User: The target is a protein prenylyltransferase from Yarrowia.

Target sequence: MELVEKLSEALMTADSVEIGPAQLQVEDLPEHLDRNDAFSPFILVKDADNDGDVVETVYVGKGDLYKATAVAQKTFRQTIDTSPVSKQMLHISNVLLLGAYEHHSATNVRHKLVEQGILSPEAELRFLGLLLTSKKLPKQTKSPTLWHYRRSLVKSVSRDVFTSRPLFRAPGLLQLDEINRGLETPYYDFSGLGPFLEHEFEVILRSAAAHKHNYYAWGYARWLTEHEIKGDKAELRKLLSMTLWWICMSPPDTSSWSFFTYLALKLDDGDRKTILESLKVAQDRFRGRESFYVCLRTLLTSVSEQVAQDWLDSLNESHYDLDEKMGPAAPGTFLELMHTKEKTDVALQKQALNFYYRKEPVVGS

Starting binder: GTEEFLKKYRKEEPSDSEIEKIQRGLRPDFKEIAKRASGFPKEEKLEVARRVMWVLEDYLPDPRAVREVAEQFEGFLF

Predicted complex (target, then binder):
Amino acid sequence: MELVEKLSEALMTADSVEIGPAQLQVEDLPEHLDRNDAFSPFILVKDADNDGDVVETVYVGKGDLYKATAVAQKTFRQTIDTSPVSKQMLHISNVLLLGAYEHHSATNVRHKLVEQGILSPEAELRFLGLLLTSKKLPKQTKSPTLWHYRRSLVKSVSRDVFTSRPLFRAPGLLQLDEINRGLETPYYDFSGLGPFLEHEFEVILRSAAAHKHNYYAWGYARWLTEHEIKGDKAELRKLLSMTLWWICMSPPDTSSWSFFTYLALKLDDGDRKTILESLKVAQDRFRGRESFYVCLRTLLTSVSEQVAQDWLDSLNESHYDLDEKMGPAAPGTFLELMHTKEKTDVALQKQALNFYYRKEPVVGS
Amino acid sequence: GTEEFLKKYRKEEPSDSEIEKIQRGLRPDFKEIAKRASGFPKEEKLEVARRVMWVLEDYLPDPRAVREVAEQFEGFLF
């Protein structure tokens, strides 16, 4: 129990968690940073992020994690029968949510701890944020149990606890001012969404950036949109702009494009025409990406034949002929890979666009 | 060659040390590409950077690794 309590208290203190090798060594910790070993063998390390804000990370060795988790599992069964609403159960469940994947019973007990005032909703949202945004916890970031539990929490929390800054600190999002090569999206344009939605979408975007194809994070985004926005077109437009910005800054994935498409279909025909124009400008970023062409197909079928035809007629396949300008590539070099990739993507783009170019002329319209 | 090098680092969660090894291994190639593109207009330099990122996305499954390695190239180009 001492190991469980130390890990639990370190997790409640930290902004983020890193999982290290089986036996954590001094070499595994960031050099030249403030270290706090009050919770040894779990080490807290303070660093400043790019904005100068202090971020405290707990470093957890896999061996100690497995030991703490095993104790927590054994003790959980005893404690749930005798003192299910207790500080001991809080410590046990903190460790179980970190060390055990999809622990539904521990999640249910934590919800009771919140209802009974043992655990504040704010503290619980912070703890879930730590788990859901960690680059080292792919099972937790993609956990349907944890994302569904977050739904329950946000239903019961006062919106007043949310401010213009996150309730928790995690390693930063992608640089927003890396912009926008053909798109003009304001940096941190969360204005008009309010602090709650801005906070929750930062959690979603950080979680999606941490691990590719985060299906459940984007499912939470849909649920949150349905629950909180309720068809408000101005807010939907802001979310769509933010989502497109995030897609432009990140490697493509199907789930983010699916959410983008979902938002676009909730907007009106005029909005979808504007979205299609934005995608026309951005298409060079997404060439050869199947998820982009799936989105494009859906949007073109969702608008009038005239709008779809006008879009297709204006499609430009022009490429900068940089292969000739850069000259021949030596075998085995990165430049050779670039030339090969360009040829392959041009072929895939032409194949994909043939589907869209099977169109009827607009006769006498 | 460079393709075999990149396949060696096909890891979903590379460490900072592993990302640095990728950056070091690609540095000569990136400097050569940046040299060839040094006289290009800004819009064409941006396209070169995008194509570098395209290739990286095929080999590096971790989005942070793609961004950090691409940022190294951009530093040589701009």

Expert: All structures and binding effects here are model predictions, not experimental findings.

User: Binder R36, in helix 2, rests on target M326 and L335 and hydrogen-bonds to the backbone of M326 and P328. V52, in helix 3, contacts target F334 and M338. Does R36S with V52I gain or lose predicted affinity?

Expert: Neither; predicted affinity is conserved, so the starting design remains the parent. S36 only grazes M326, while I52 keeps valine's partners. R36's hydrogen bonds may be dispensable, unless the larger isoleucine compensates.

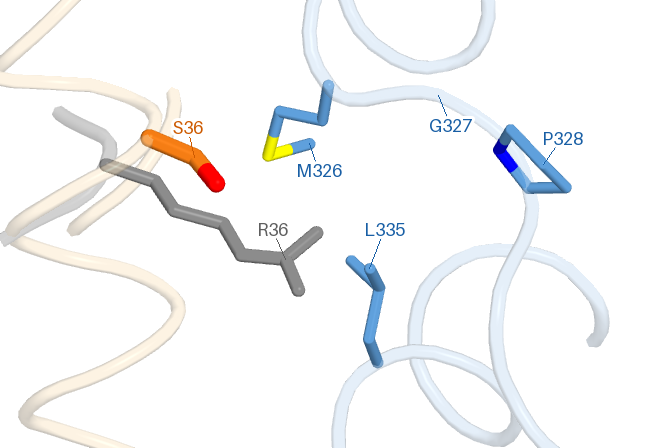
R36S beside target M326, P328 and L335, with the old side chain gray, the new one orange and target residues blue. Each close-up shows one of several predicted models, with close polar atoms joined by dashes; the description keeps to bonds found in a majority of the models.

User: Binder E71, in helix 4, has no stable target contact. Categorise E71Q: is it predicted to enhance affinity, reduce it or be neutral?

Expert: Affinity-neutral in the model, and not kept. Q71 just brushes target L173 and Q175, so the charge here probably matters little.

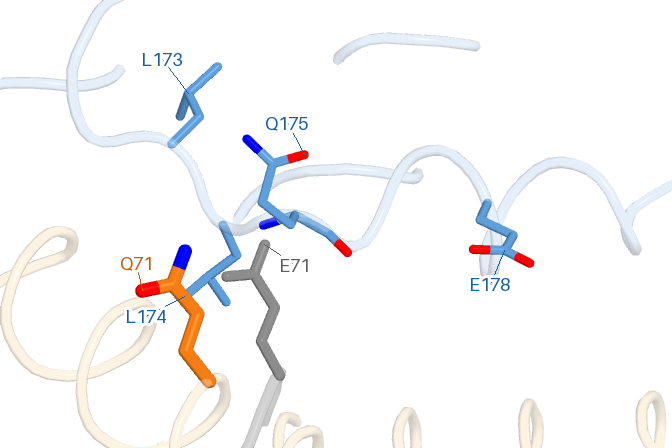
E71Q near target L173 and Q175.

User: So if I introduce E71F at that same uninvolved position, does predicted binding go down?

Expert: No, it holds steady, and the parent stays. F71 lies against target L176, but this peripheral hydrophobic contact apparently adds little.

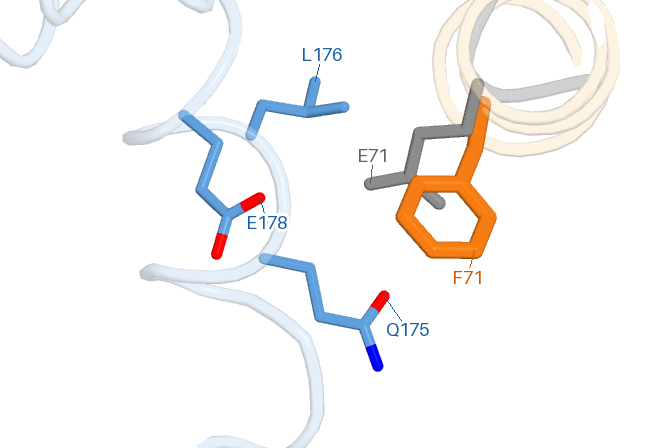
E71F near target L176.

User: In binder helix 3, E44 contacts target L322 and salt-bridges K325, while L46 grazes target R181. Does E44Q with L46H gain or lose predicted affinity?

Expert: Neither; it is predicted to be conserved, and neither change is kept. Q44 still touches L322 and hydrogen-bonds to K325, perhaps replacing the salt bridge adequately. H46 hardly reaches target E178.

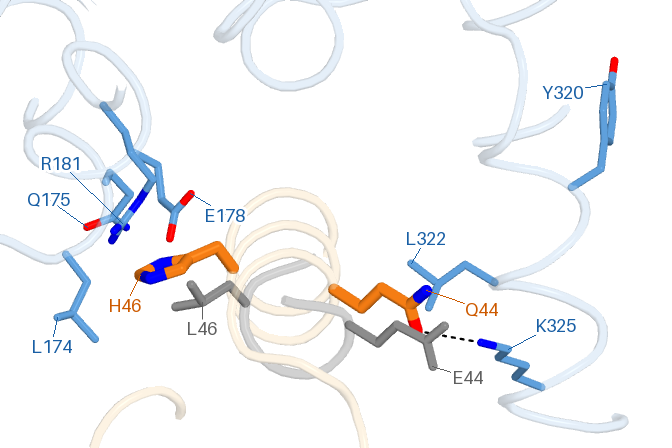
E44Q and L46H with target E178, R181, L322 and K325.

User: Binder W54, in helix 3, lies against target R287, K341 and D345. How would you categorise W54R?

Expert: Affinity-enhancing, by prediction, and this design becomes the parent. R54 forms salt bridges with target E342 and D345 and hydrogen-bonds to the backbone of D284. Pairing with acids that tryptophan cannot neutralise likely outweighs having the positive R287 nearby.

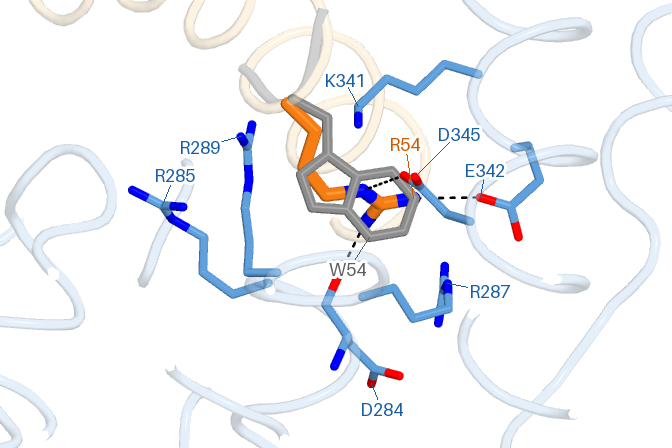
W54R among target D284, R287, E342 and D345.

User: Binder L46 grazes target I179 and R181, and F76, in helix 4, has no lasting contact. If I introduce L46R and F76Y, does predicted binding go down?

Expert: No, it goes up, and both changes join the parent. R46 salt-bridges target E178 despite the neighbouring R181, and binder A49 and R50 now engage target I179. Y76 stays off the target, so R46 is the likelier cause, though no design separates them.

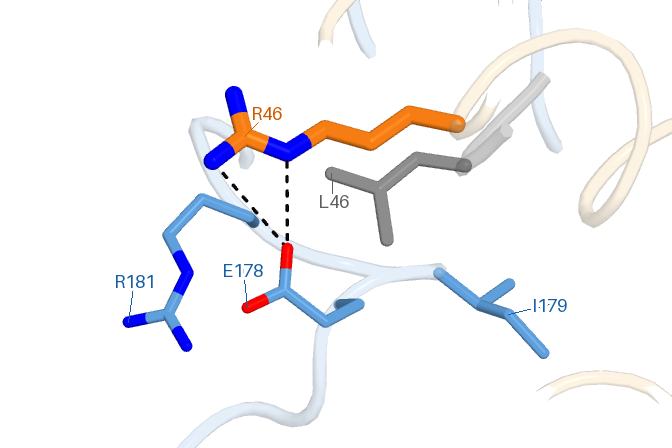
L46R beside target E178, I179 and R181.

User: Binder R54 pairs with target E342 and D345. Does R54K gain or lose affinity against the parent?

Expert: It is predicted to lose affinity, so R54 stays. K54 keeps the bridge to D345 and the backbone bond to target D284, but misses E342. Arginine's broad guanidinium group probably spans these acids better than lysine's amine.

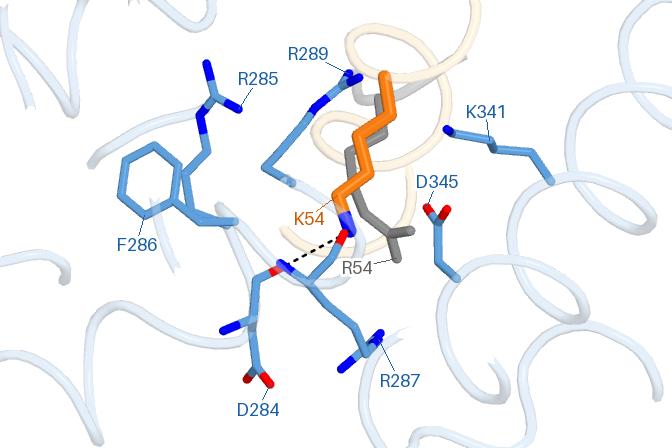
R54K near target D284, R287 and D345.

User: Binder T2, in helix 1, hydrogen-bonds to target G332 and touches T333, F334 and L337. E13, in a binder loop, salt-bridges target K136. What category fits T2A with E13D?

Expert: Predicted affinity-enhancing; both are carried forward. A2 keeps the backbone-to-backbone bond with G332 and the contacts with T333 and F334. D13 retains the K136 bridge and also touches target K135, which now pairs with binder D62. The shorter acid may seat this loop better, despite approaching target E18, but either change could be responsible.

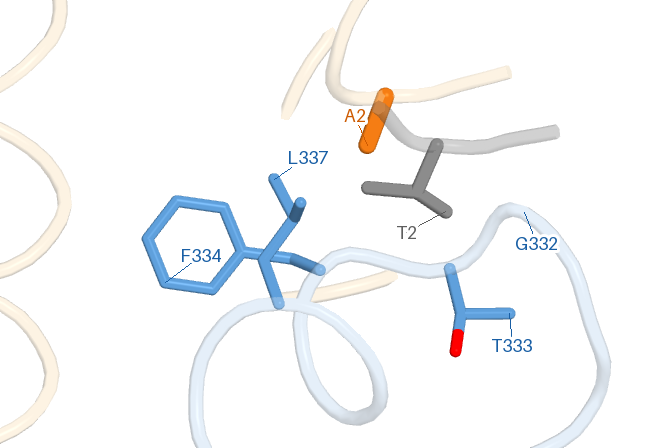
T2A beside target G332, T333 and F334.

User: Binder L56, in helix 3, rests on target F334. E74, in helix 4, contacts target E178 and hydrogen-bonds to its backbone. With L56K and E74D, does predicted binding go down?

Expert: Yes, it drops sharply, and the parent stands. K56 scarcely touches F334, D74 loses contact, and the binder shifts, pulling A2 off target G332, T333 and F334. A charge beside the aromatic ring is a plausible cause, though the shortened acid may contribute.

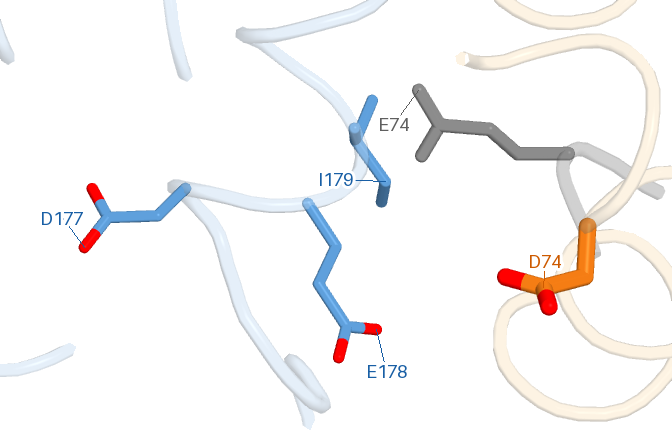
E74D near target D177, E178 and I179.

User: Binder R46 pairs with target E178, and D58, in helix 3, with target R289 and K341. Does R46N with D58Y gain or lose affinity?

Expert: It loses affinity in the model, so both are discarded. N46 only brushes E178 and R181, and Y58 leans on K341 without a salt bridge. Lost charge pairing at either site could explain it.

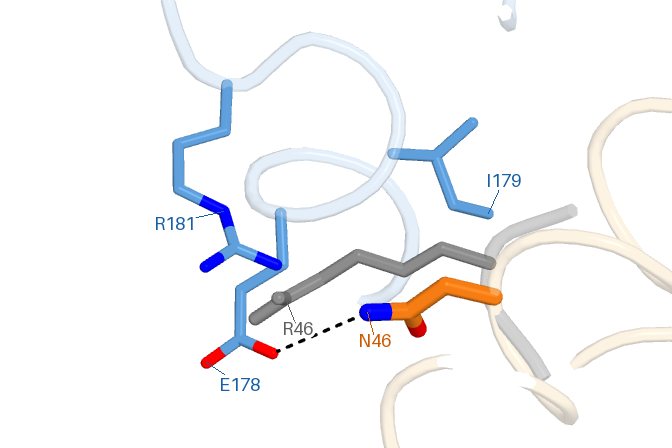
R46N beside target E178 and R181.

User: Binder V55, in helix 3, sits among target F334, L337, M338 and K341. P61, in a loop, grazes target K212. Categorise V55T with P61W.

Expert: Strongly affinity-reducing, by prediction; neither is kept. T55 loses K341 and brings a hydroxyl to the hydrophobic residues, while W61 still only grazes K212. The binder's R46 also loses target E178. Burying a polar group may be costly, as may removing the loop's rigid proline.

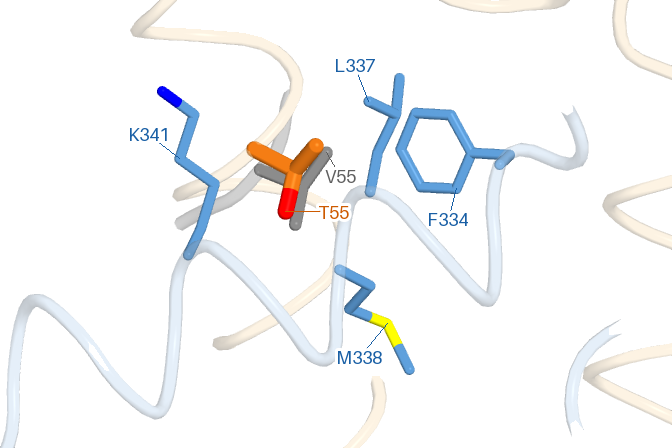
V55T among target F334, L337, M338 and K341.

User: Binder E3, in helix 1, lies against target L337. So if I introduce E3D, does predicted binding go down?

Expert: Yes, it drops, and E3 stays. D3 hardly reaches L337, suggesting that glutamate's extra methylene supplies the contact. Binder R50 and M53 also lose target I179, for no evident reason.

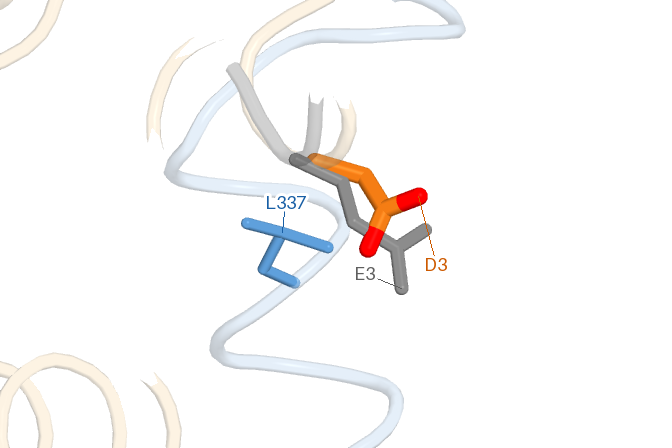
E3D beside target L337.

User: Binder A70, in helix 4, lightly touches target I179. Does A70E gain or lose predicted affinity?

Expert: It loses affinity in the prediction and is dropped. E70 finds no stable partner, and binder R50 lets go of I179. A larger, negative side chain may sit poorly near the target loop carrying D177 and E178.

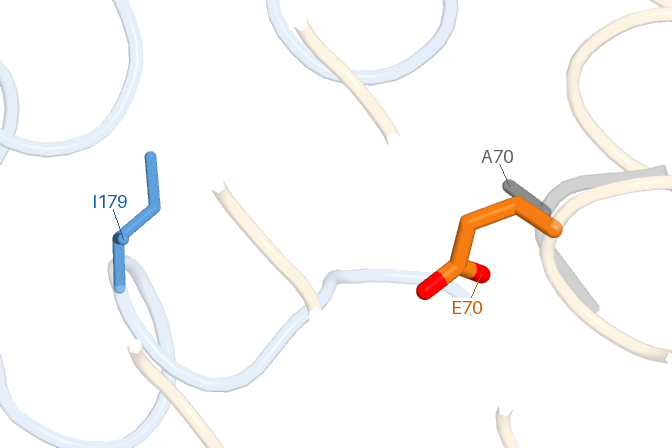
A70E near target I179.

User: Binder E44 still contacts target L322 and pairs with K325. Which category does E44I fall into?

Expert: Affinity-neutral, as modelled, so the parent is unchanged. I44 rests on target Y320 instead. Together with E44Q, this suggests that the K325 salt bridge is replaceable.

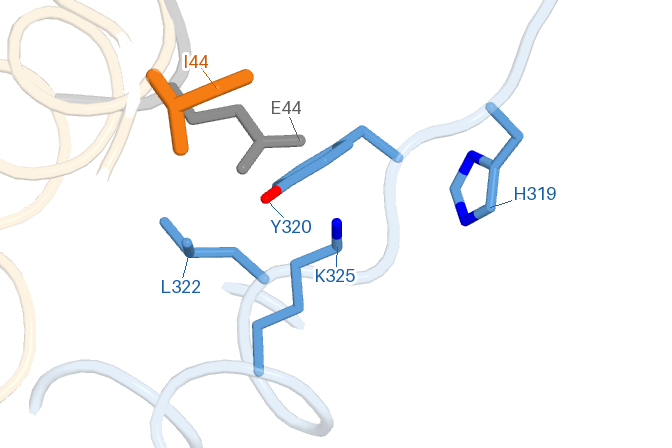
E44I near target Y320, L322 and K325.

User: Binder E57, in helix 3, touches target P251 and P252 and salt-bridges R285 and R289. If I introduce E57V, does predicted binding go down?

Expert: Yes, it drops steeply, so E57 remains. V57 keeps the proline contacts but cannot pair with the arginines, which points to the negative charge as the important feature. The binder also loses contacts with target E178 and I179.

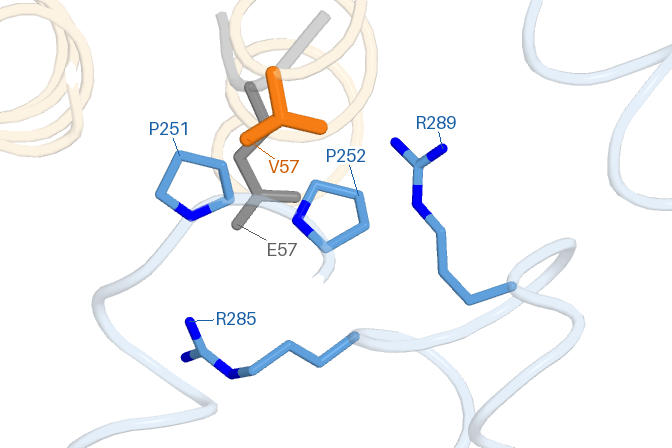
E57V among target P251, P252, R285 and R289.

User: Binder D13 touches target K135 and pairs with K136, and R67, in helix 4, pairs with target D177. Does D13E with R67E gain or lose affinity?

Expert: It is predicted to lose a great deal, and neither change is kept. Neither glutamate holds a target contact. E13 paired with K136 in an earlier parent, so reversing the charge facing D177 is the stronger suspect, although its effect is not isolated.

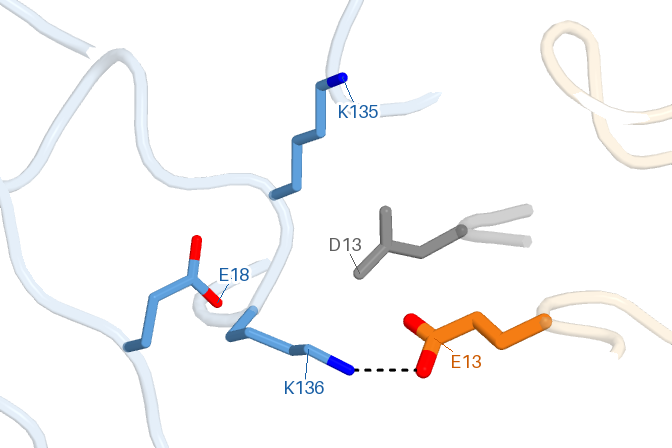
D13E near target E18, K135 and K136.

User: Which design is best overall?

Expert: The one carrying T2A, E13D, L46R, W54R and F76Y. Its modelled interface is confident, and it is predicted to bind far better than the starting design.

Final binder: GAEEFLKKYRKEDPSDSEIEKIQRGLRPDFKEIAKRASGFPKEEKREVARRVMRVLEDYLPDPRAVREVAEQFEGYLF

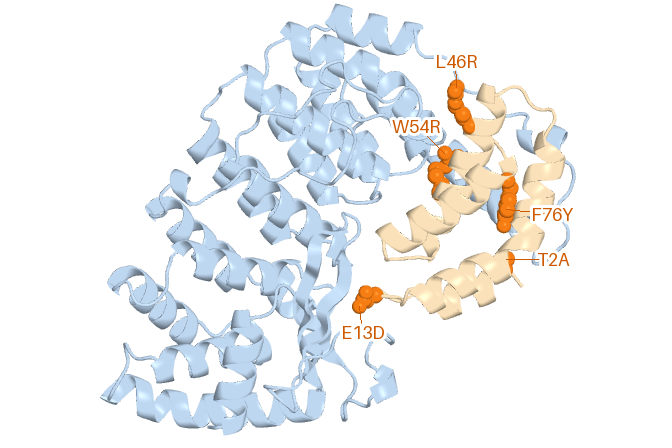
The final complex, with the target pale blue, the binder pale orange and side chains differing from the start as orange spheres.

User: What does this target want from a binder?

Expert: The predictions favor a hydrophobic centre flanked by matched charges. Binder I33, V52, V55 and L56 cover the target patch around F334 and M338, with E3 long enough to reach L337. The clearest charge preferences are in helix 3: arginine at 54, over lysine or tryptophan, for target E342 and D345, and glutamate at 57 for target R285 and R289.

Evidence from paired changes also favors binder R46 facing target E178, D58 facing R289 and K341, R67 facing D177, and D13 beside K135 and K136. Binder positions 44 and 71 appear tolerant.

The predictions argue against shortening E3, putting glutamate at 70 or making 57 hydrophobic, and, less certainly, against polar side chains at 55 and 56 or an acid at 67.